Scientist: The surface this nanobody covers on its target, a glyoxalase, includes several strands and a loop bearing a proline and a tryptophan.

The target sequence is: MRSIEDFKPFVPSKDYETSKAFYQCMGFTVSWDASEVCEIDTGFGYRFLLLPKNHNNYGESLMLHFMVDSAQAWHDHFESVELCKKFPMTRTAPPTLQPWGLLVAYVWDPAGVLLHFAERPDTDARRQDAGESSSDMSE

The starting nanobody, numbered sequentially along its chain, is: QLQLVESGGGLVQAGGSMRLSCAASGSGSSFSAGWHRQAPGKQRELVAAIFGEALIYDDSVKGRFTISRDNTKNTVYLQMNSLKVEDTAVYYCARGLQSGGEITNYWGQGTQVTVSS

Structure prediction before any mutation:
């Protein structure tokens, strides 16, 4: 019998305590902390491991892709907790329809790790900001 | 800033073929590209996309449509074969540009494709 019991990517940080606080502000929890690694639990059945080091600026090349029910609800949540105001080295972008067909809200964490909060458009939600003004004309 | 010019649309008989082109002017590299369509009374839907080296197709067009790009001309194509009346729609080109840590999406104005029986 072969099984995989869990799957957890390693995520770097530039400042370990800052990155922990960032993910806690986002609504995730630190389920355990061993000083040289901690576990970030999303609360939705998925977890990753946060490291106190960012060798070769690895974080700026790393992307995490979360499939979600509502990209807008996640973006509204980030605004409601004032995520980037509390962590000014970070940034969010509101949901936009990407050329590959997903509606994606973006978050850049303190190490530059790019998080996708990606929604599959169920039917007819074509509300993308940059394309919306030109595509709303449908001309 | 990126400006997109779509061309190649028009009237075609069912069973026929057509190639759409999406030429980009301006500087910047695209990490993604896509074709979407909007039929009368319907919402815009993905037809085909390029993401890095990956090609993505809606199930309704697999085997009939091919997306490609020519980076030397900064142009993305949609080759549409075995066209059906159901393919009638306005087709929109989309390009995703990443510059300076920003991700910006650009949309064309649309080109009409009409498939007659």
């Amino acid at each position: 019998m072969r099984s995989i019991e869990d799957f957890k990517p390693f995520v770097p940080s530039k400042d370990y305590e800052t990155s922990k606080a960032f993910y806690q502000c986002m609504g995730f929890t630190v389920s355990w902390d061993a000083s040289e690694v901690c576990e970030i639990d999303t609360g939705f059945g998925y977890r990753f491991l946060l490291l106190p080091k960012n060798h070769n600026n690895y974080g700026e090349s790393l992307m995490l892709h979360f499939m979600v029910d509502s990209a807008q609800a996640w973006h509204d949540h980030f605004e409601s907790v004032e995520l980037c105001k509390k962590f000014p080295m970070t940034r969010t972008a509101p949901p936009t329809l990407q050329p590959w067909g997903l509606l994606v809200a973006y978050v850049w964490d303190p190490a530059g790790v790019l998080l996708h909060f990606a929604e599959r458009p169920d039917t007819d939600a074509r509300r993308q900001d940059a394309g919306e003004s030109s595509s709303d004309m449908s001309e | 800033q990126l400006q997109l010019v779509e061309s190649g649309g028009g009237l075609v008989q069912a069973g026929g073929s057509m190639r759409l082109s999406c030429a980009a002017s301006g500087s910047g590299s695209s990490f993604s590209a896509g074709w979407h369509r909007q039929a009368p009374g319907k919402q815009r839907e993905l037809v085909a996309a390029i993401f890095g080296e990956a090609l993505i197709y809606d199930d309704s067009v697999k085997g009939r449509f091919t997306i490609s790009r020519d980076n030397t001309k900064n142009t993305v194509y949609l080759q549409m074969n075995s066209l059906k009346v159901e393919d009638t729609a306005v087709y929109y080109c989309a390009r995703g540009l990443q510059s300076g840590g920003e991700i910006t999406n650009y949309w064309g104005q649309g080109t009409q494709v009409t498939v007659s029986s």

Colleague: All structures and outcomes here are computed, not measured. Initially, binder S32, H36, L46, A49, F51, A94 and N105 surround the target's P99 and W100. The binder's third binding loop, CDR3, also reaches target R91, Y106 and W108. Each candidate is compared with its parent, the best design so far.

Scientist: What is the net effect of A49I+F51Q on binding?

Colleague: A predicted loss. Both CDR2 residues lie against target W100 in the parent, and the candidate cannot be placed reliably. Crowding at 49 or polarity at 51 could be responsible.

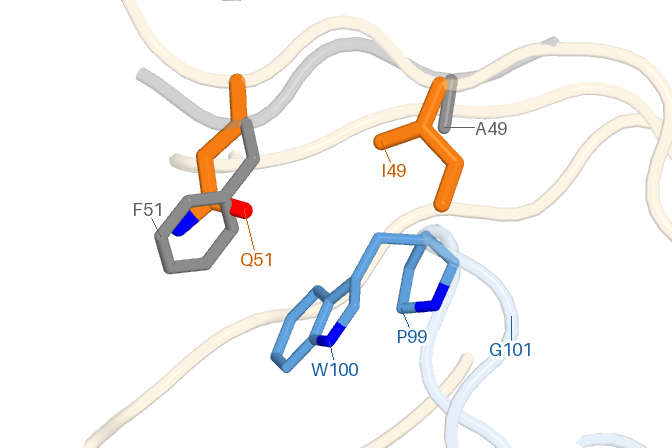
A49I+F51Q overlaid on the parent's pose near target P99, W100 and G101, with old side chains gray, new ones orange and target residues blue. The close-ups each come from a single predicted structure, whose polar contacts are dashed; a bond that most other predictions lack is treated as absent in the text.

Scientist: Should I expect G34A to boost binding?

Colleague: No, expect a decline. This CDR1 glycine just grazes target P99, and with alanine the binding position becomes uncertain. There may be no room for even a methyl group.

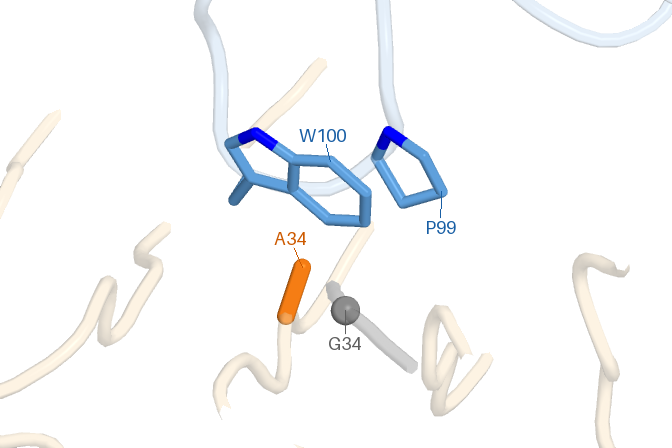
G34A beside target P99 and W100.

Scientist: Does A33D+G52L reduce the hold on the target?

Colleague: No, the predicted hold becomes firmer, making this the parent. Position 33 still only brushes target P99, while L52 meets target M63, where glycine had no steady contact. That hydrophobic contact may help, but the binder also shifts, and neither mutation is tested alone.

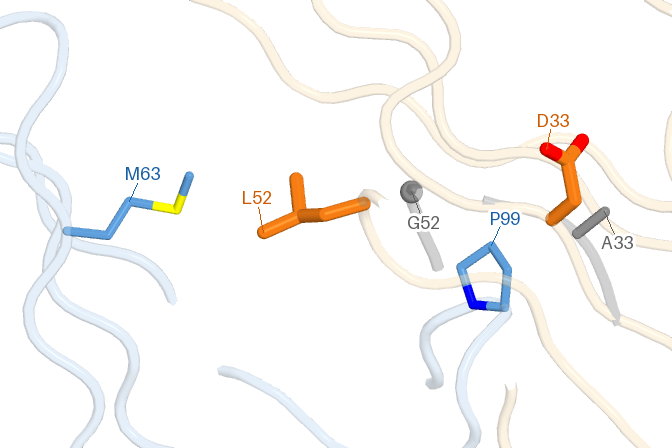
A33D+G52L with target M63 and P99.

Scientist: What does G34V do to binding overall?

Colleague: It brings a large predicted loss. Glycine's light touch on target P99 gives way to no dependable placement. As with alanine, the likely problem is space, and branched valine needs more.

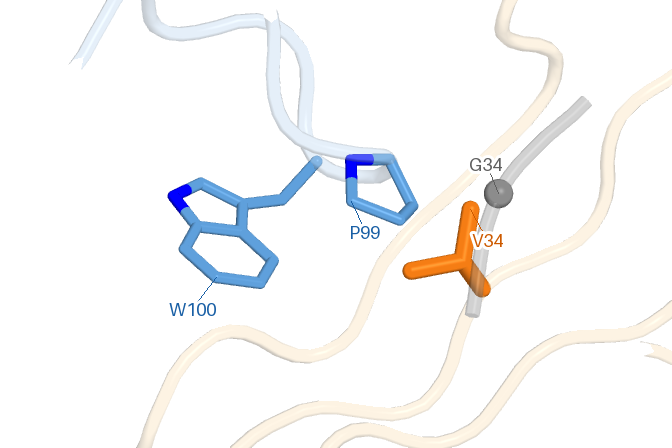
G34V beside target P99 and W100.

Scientist: Is F51L+G101W likely to boost binding?

Colleague: Yes, a boost is predicted, and both carry forward. L51 preserves the packing against target W100. In CDR3, W101 keeps glycine's backbone hydrogen bond to target R91 and adds packing against target W108 and G112. The broad ring plausibly covers unused surface, though the second mutation and a shifted pose prevent assigning credit.

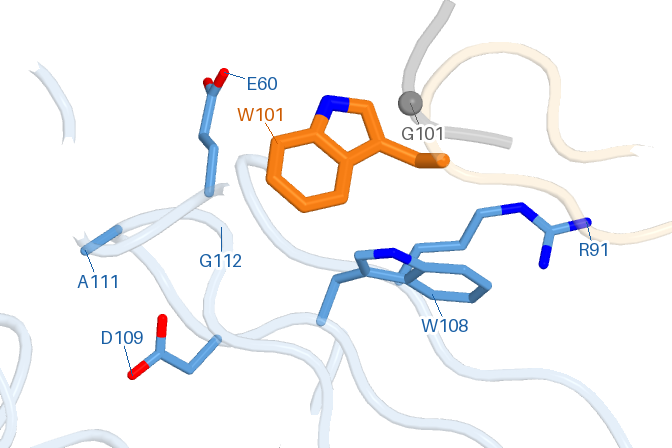
G101W among target R91, W108 and G112.

Scientist: Does D33Y+Y106F loosen the binder's hold?

Colleague: Yes, the modelled hold is reduced. Binder residue 33 still skims target P99, and binder residue 106 has no consistent partner either way. Elsewhere, binder F31 and E102 lose their packing with target M63 and R91, respectively, suggesting an indirect effect.

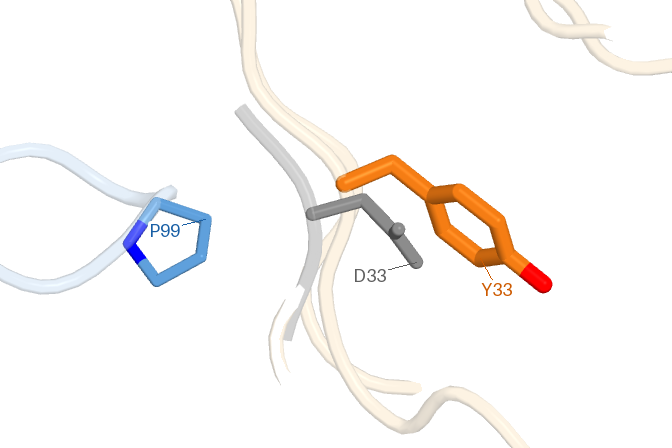
D33Y near target P99.

Scientist: What is the net effect of S32R?

Colleague: A large loss in predicted binding. The small CDR1 serine nestles against target P99 and W100, whereas arginine leaves no trustworthy pose. Its long, charged side chain probably fits poorly against those rings.

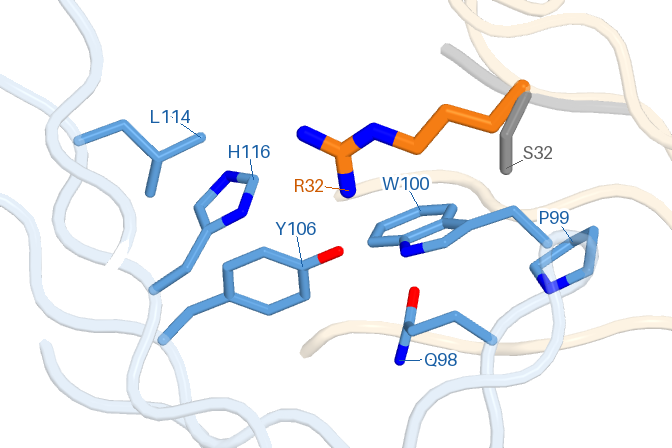
S32R overlaid on the parent's pose near target Q98, P99, W100 and Y106.

Scientist: Should G34L+E102R improve binding?

Colleague: No, expect a steep decline. In the parent, G34 grazes target P99 and E102 rests against target R91, but the candidate's placement is unresolved. Leucine may crowd the loop, and arginine may repel R91.

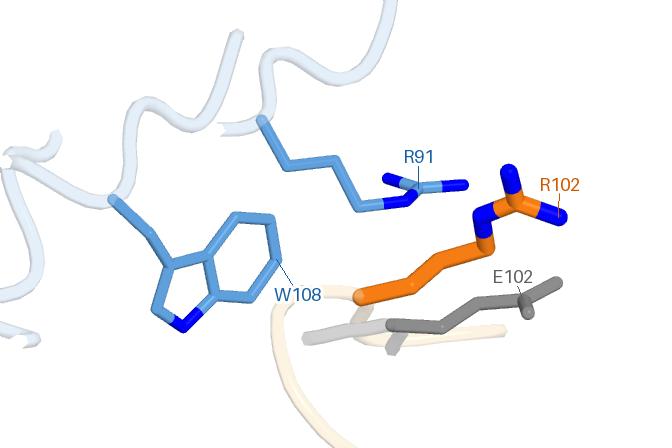
E102R overlaid on the parent's pose near target R91 and W108.

Scientist: Does S32I+A49Y weaken the hold?

Colleague: Yes, the predicted hold is far weaker. Both small residues touch target W100, and S32 also touches P99. With both enlarged, no reliable arrangement emerges, perhaps because they fill space the target loop needs.

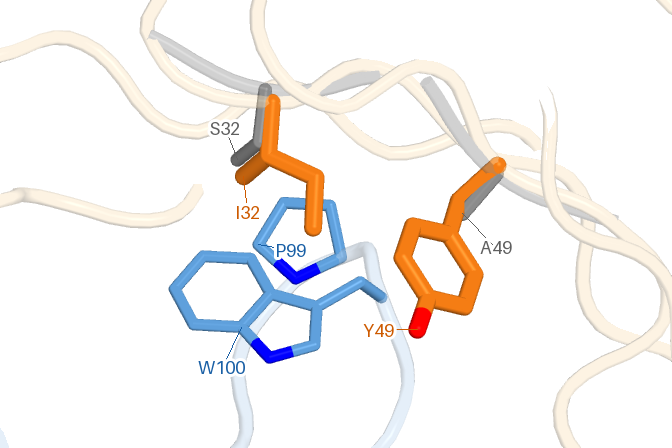
S32I+A49Y overlaid on the parent's pose beside target P99 and W100.

Scientist: On balance, how does W101Y affect binding?

Colleague: It gives a predicted gain and becomes the parent. Tyrosine retains the contacts with target W108 and G112, and packs against target R91 in place of the backbone hydrogen bond. Binder E102 loses its packing there. The smaller aromatic ring may simply fit this patch better.

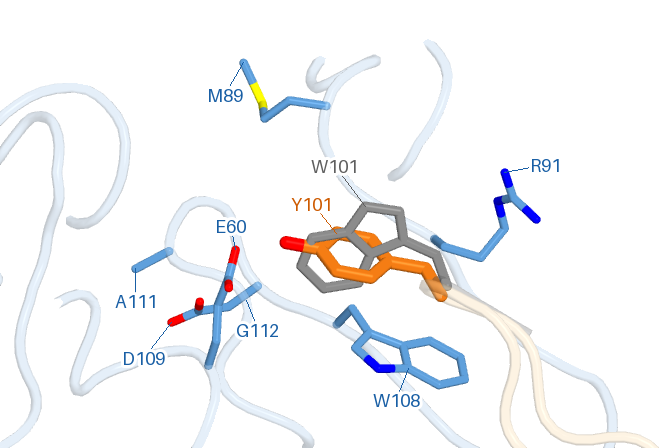
W101Y among target E60, R91, W108 and G112.

Scientist: Should I expect a boost from I103M?

Colleague: Yes, a boost is predicted, and methionine is kept. It touches target Y106, where isoleucine touched both Y106 and W108. Binder H36 and N105 gain packing against target L97 and P99, respectively, while binder F31 loses target W100. A flexible, unbranched side chain may let the surrounding interface settle.

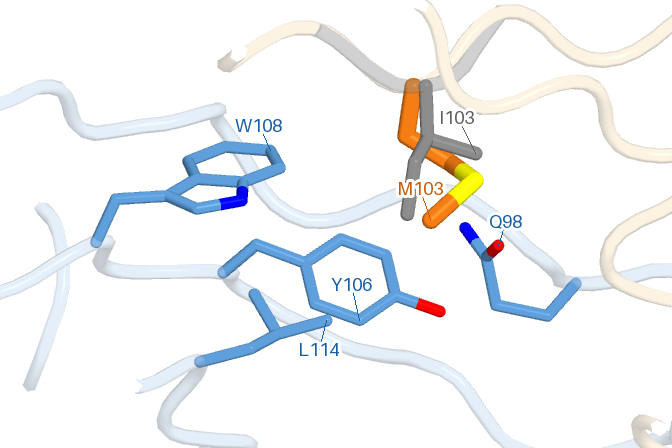
I103M near target Y106 and W108.

Scientist: Does A94T+Y101T reduce the hold?

Colleague: Yes, the computed hold drops sharply. In the parent, A94 sits against target P99, while Y101 contacts target R91, W108 and G112 and now hydrogen bonds to target E60. The candidate has no dependable pose. Threonine could be too bulky at 94, too short at 101, or both.

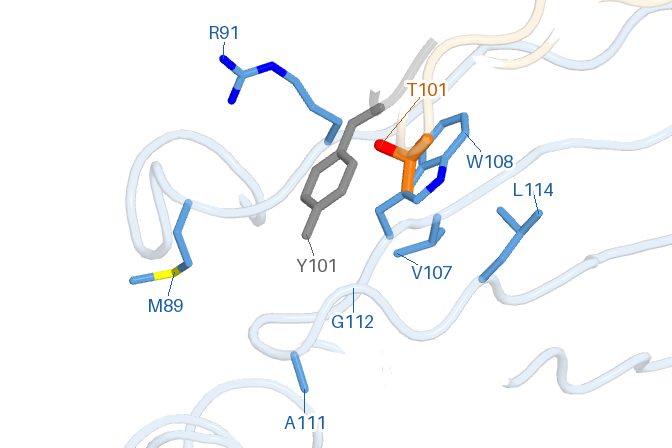
Y101T overlaid on the parent's pose near target R91, W108 and G112.

Scientist: What is the net result of G96R?

Colleague: A large predicted loss. This CDR3 glycine lightly brushes target P99, and with arginine the binder cannot be located confidently. The position may require glycine's small size or backbone freedom.

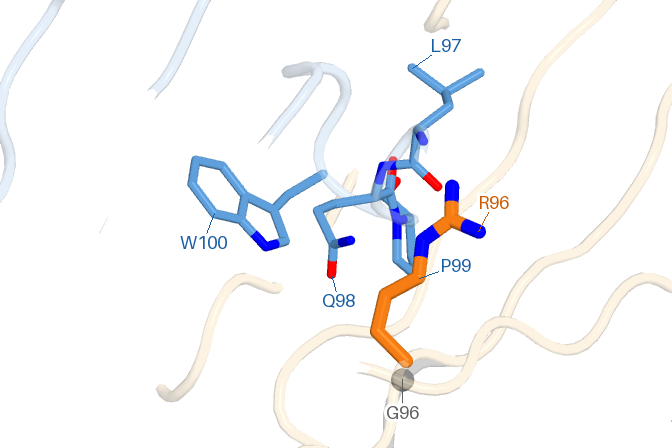
G96R overlaid on the parent's pose near target L97, Q98, P99 and W100.

Scientist: Would G96D+Q98T strengthen binding?

Colleague: No, expect a severe decline. Binder G96 and Q98 make only glancing contacts, the first with target P99 and the second with target W108 and L114, yet the candidate's pose is uncertain. Both charges at 96 now accompany losses, which suggests a need for glycine, although Q98T may contribute.

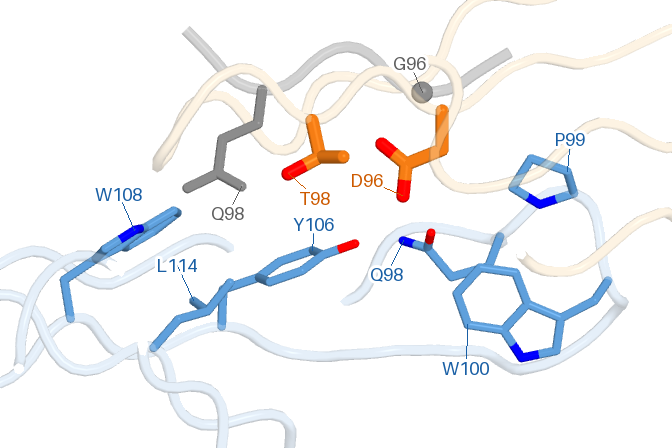
G96D+Q98T near target P99, W108 and L114.

Scientist: Does Y101W+N105Q loosen the hold?

Colleague: Yes, the predicted hold is reduced. W101 keeps tyrosine's packing but lacks its hydrogen bond to target E60. Q105 still bonds to target T96, but trades asparagine's contacts with the target's L97 backbone and P99 for target Q98. Binder F31 gains packing against target W100, and binder E102 a salt bridge to target R91, apparently without compensating.

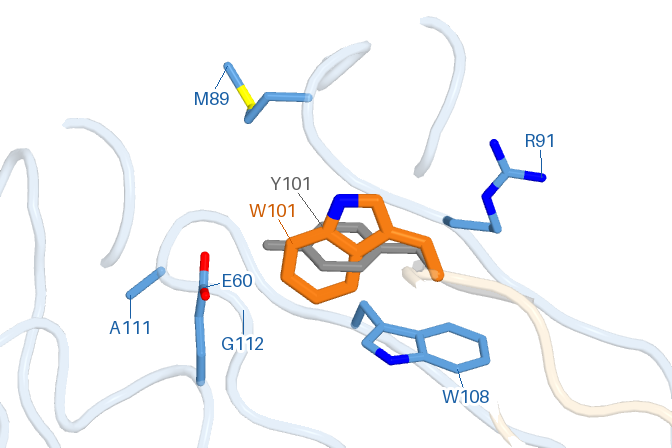
Y101W among target E60, R91, W108 and G112.

Scientist: What is the overall effect of L51N?

Colleague: A large loss in modelled binding. Leucine lies against target W100, while the similarly sized but polar asparagine yields no reliable placement. Together with the earlier glutamine candidate, this suggests W100 needs a hydrophobic partner here.

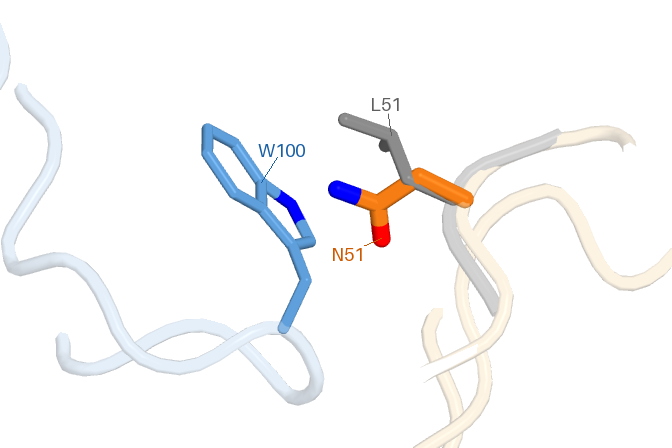
L51N overlaid on the parent's pose beside target W100.

Scientist: Should I expect Q98V+M103D to boost binding?

Colleague: No, expect a steep decline. Binder Q98 skimmed target W108 and L114, and M103 touched target Y106, but neither replacement makes steady contact. The binder shifts: its E102 takes over from N105 in bonding to target T96, and its Y101 loses target R91 and G112. Charged aspartate may be unsuited to the aromatic patch, though its effect is not isolated.

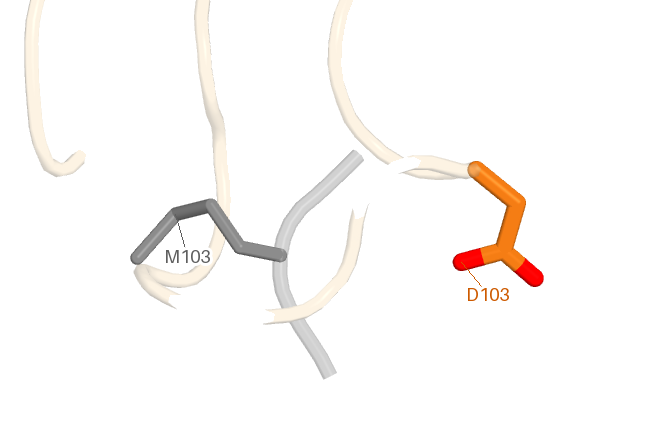
M103D with the parent overlaid on the candidate's pose and no target residue close enough to draw.

Scientist: Which design ranks highest overall?

Colleague: The one carrying A33D+F51L+G52L+G101Y+I103M. Its predicted binding is far better than the start's, with moderate confidence in the interface.

Its sequence is: QLQLVESGGGLVQAGGSMRLSCAASGSGSSFSDGWHRQAPGKQRELVAAILLEALIYDDSVKGRFTISRDNTKNTVYLQMNSLKVEDTAVYYCARGLQSGYEMTNYWGQGTQVTVSS

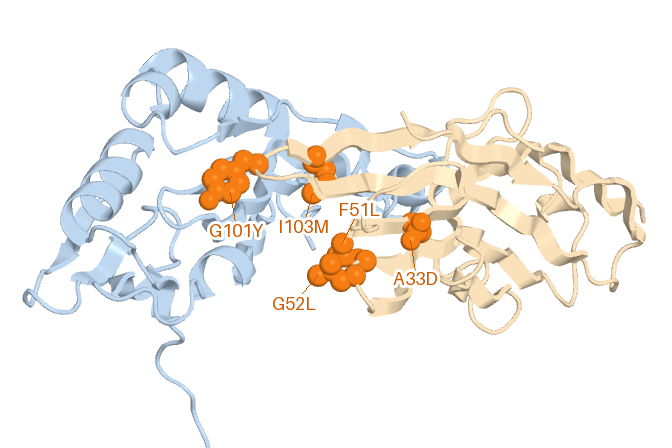
The final complex, with the target pale blue, the binder pale orange and side chains that differ from the start as orange spheres.

Scientist: What does this target want from a binder?

Colleague: The predictions favor a close fit around target P99 and W100, with small binder residues at 32, 49 and 94, glycines at 34 and 96, and a hydrophobic residue such as leucine at 51. Binder H36 and W107 cover target L97, binder L46 flanks W100, and binder F31 covers target M63 and L114.

In CDR3, they favor an aromatic residue at 101, preferably tyrosine, against target R91, W108 and G112 and within reach of E60. Methionine at 103 suits target Y106, and asparagine at 105 supplies hydrogen bonds to target T96 and L97. They argue against added bulk around the target loop and polarity at binder 51. Less certainly, since the evidence comes from paired mutations, they also disfavor arginine at binder 102 and aspartate at 103.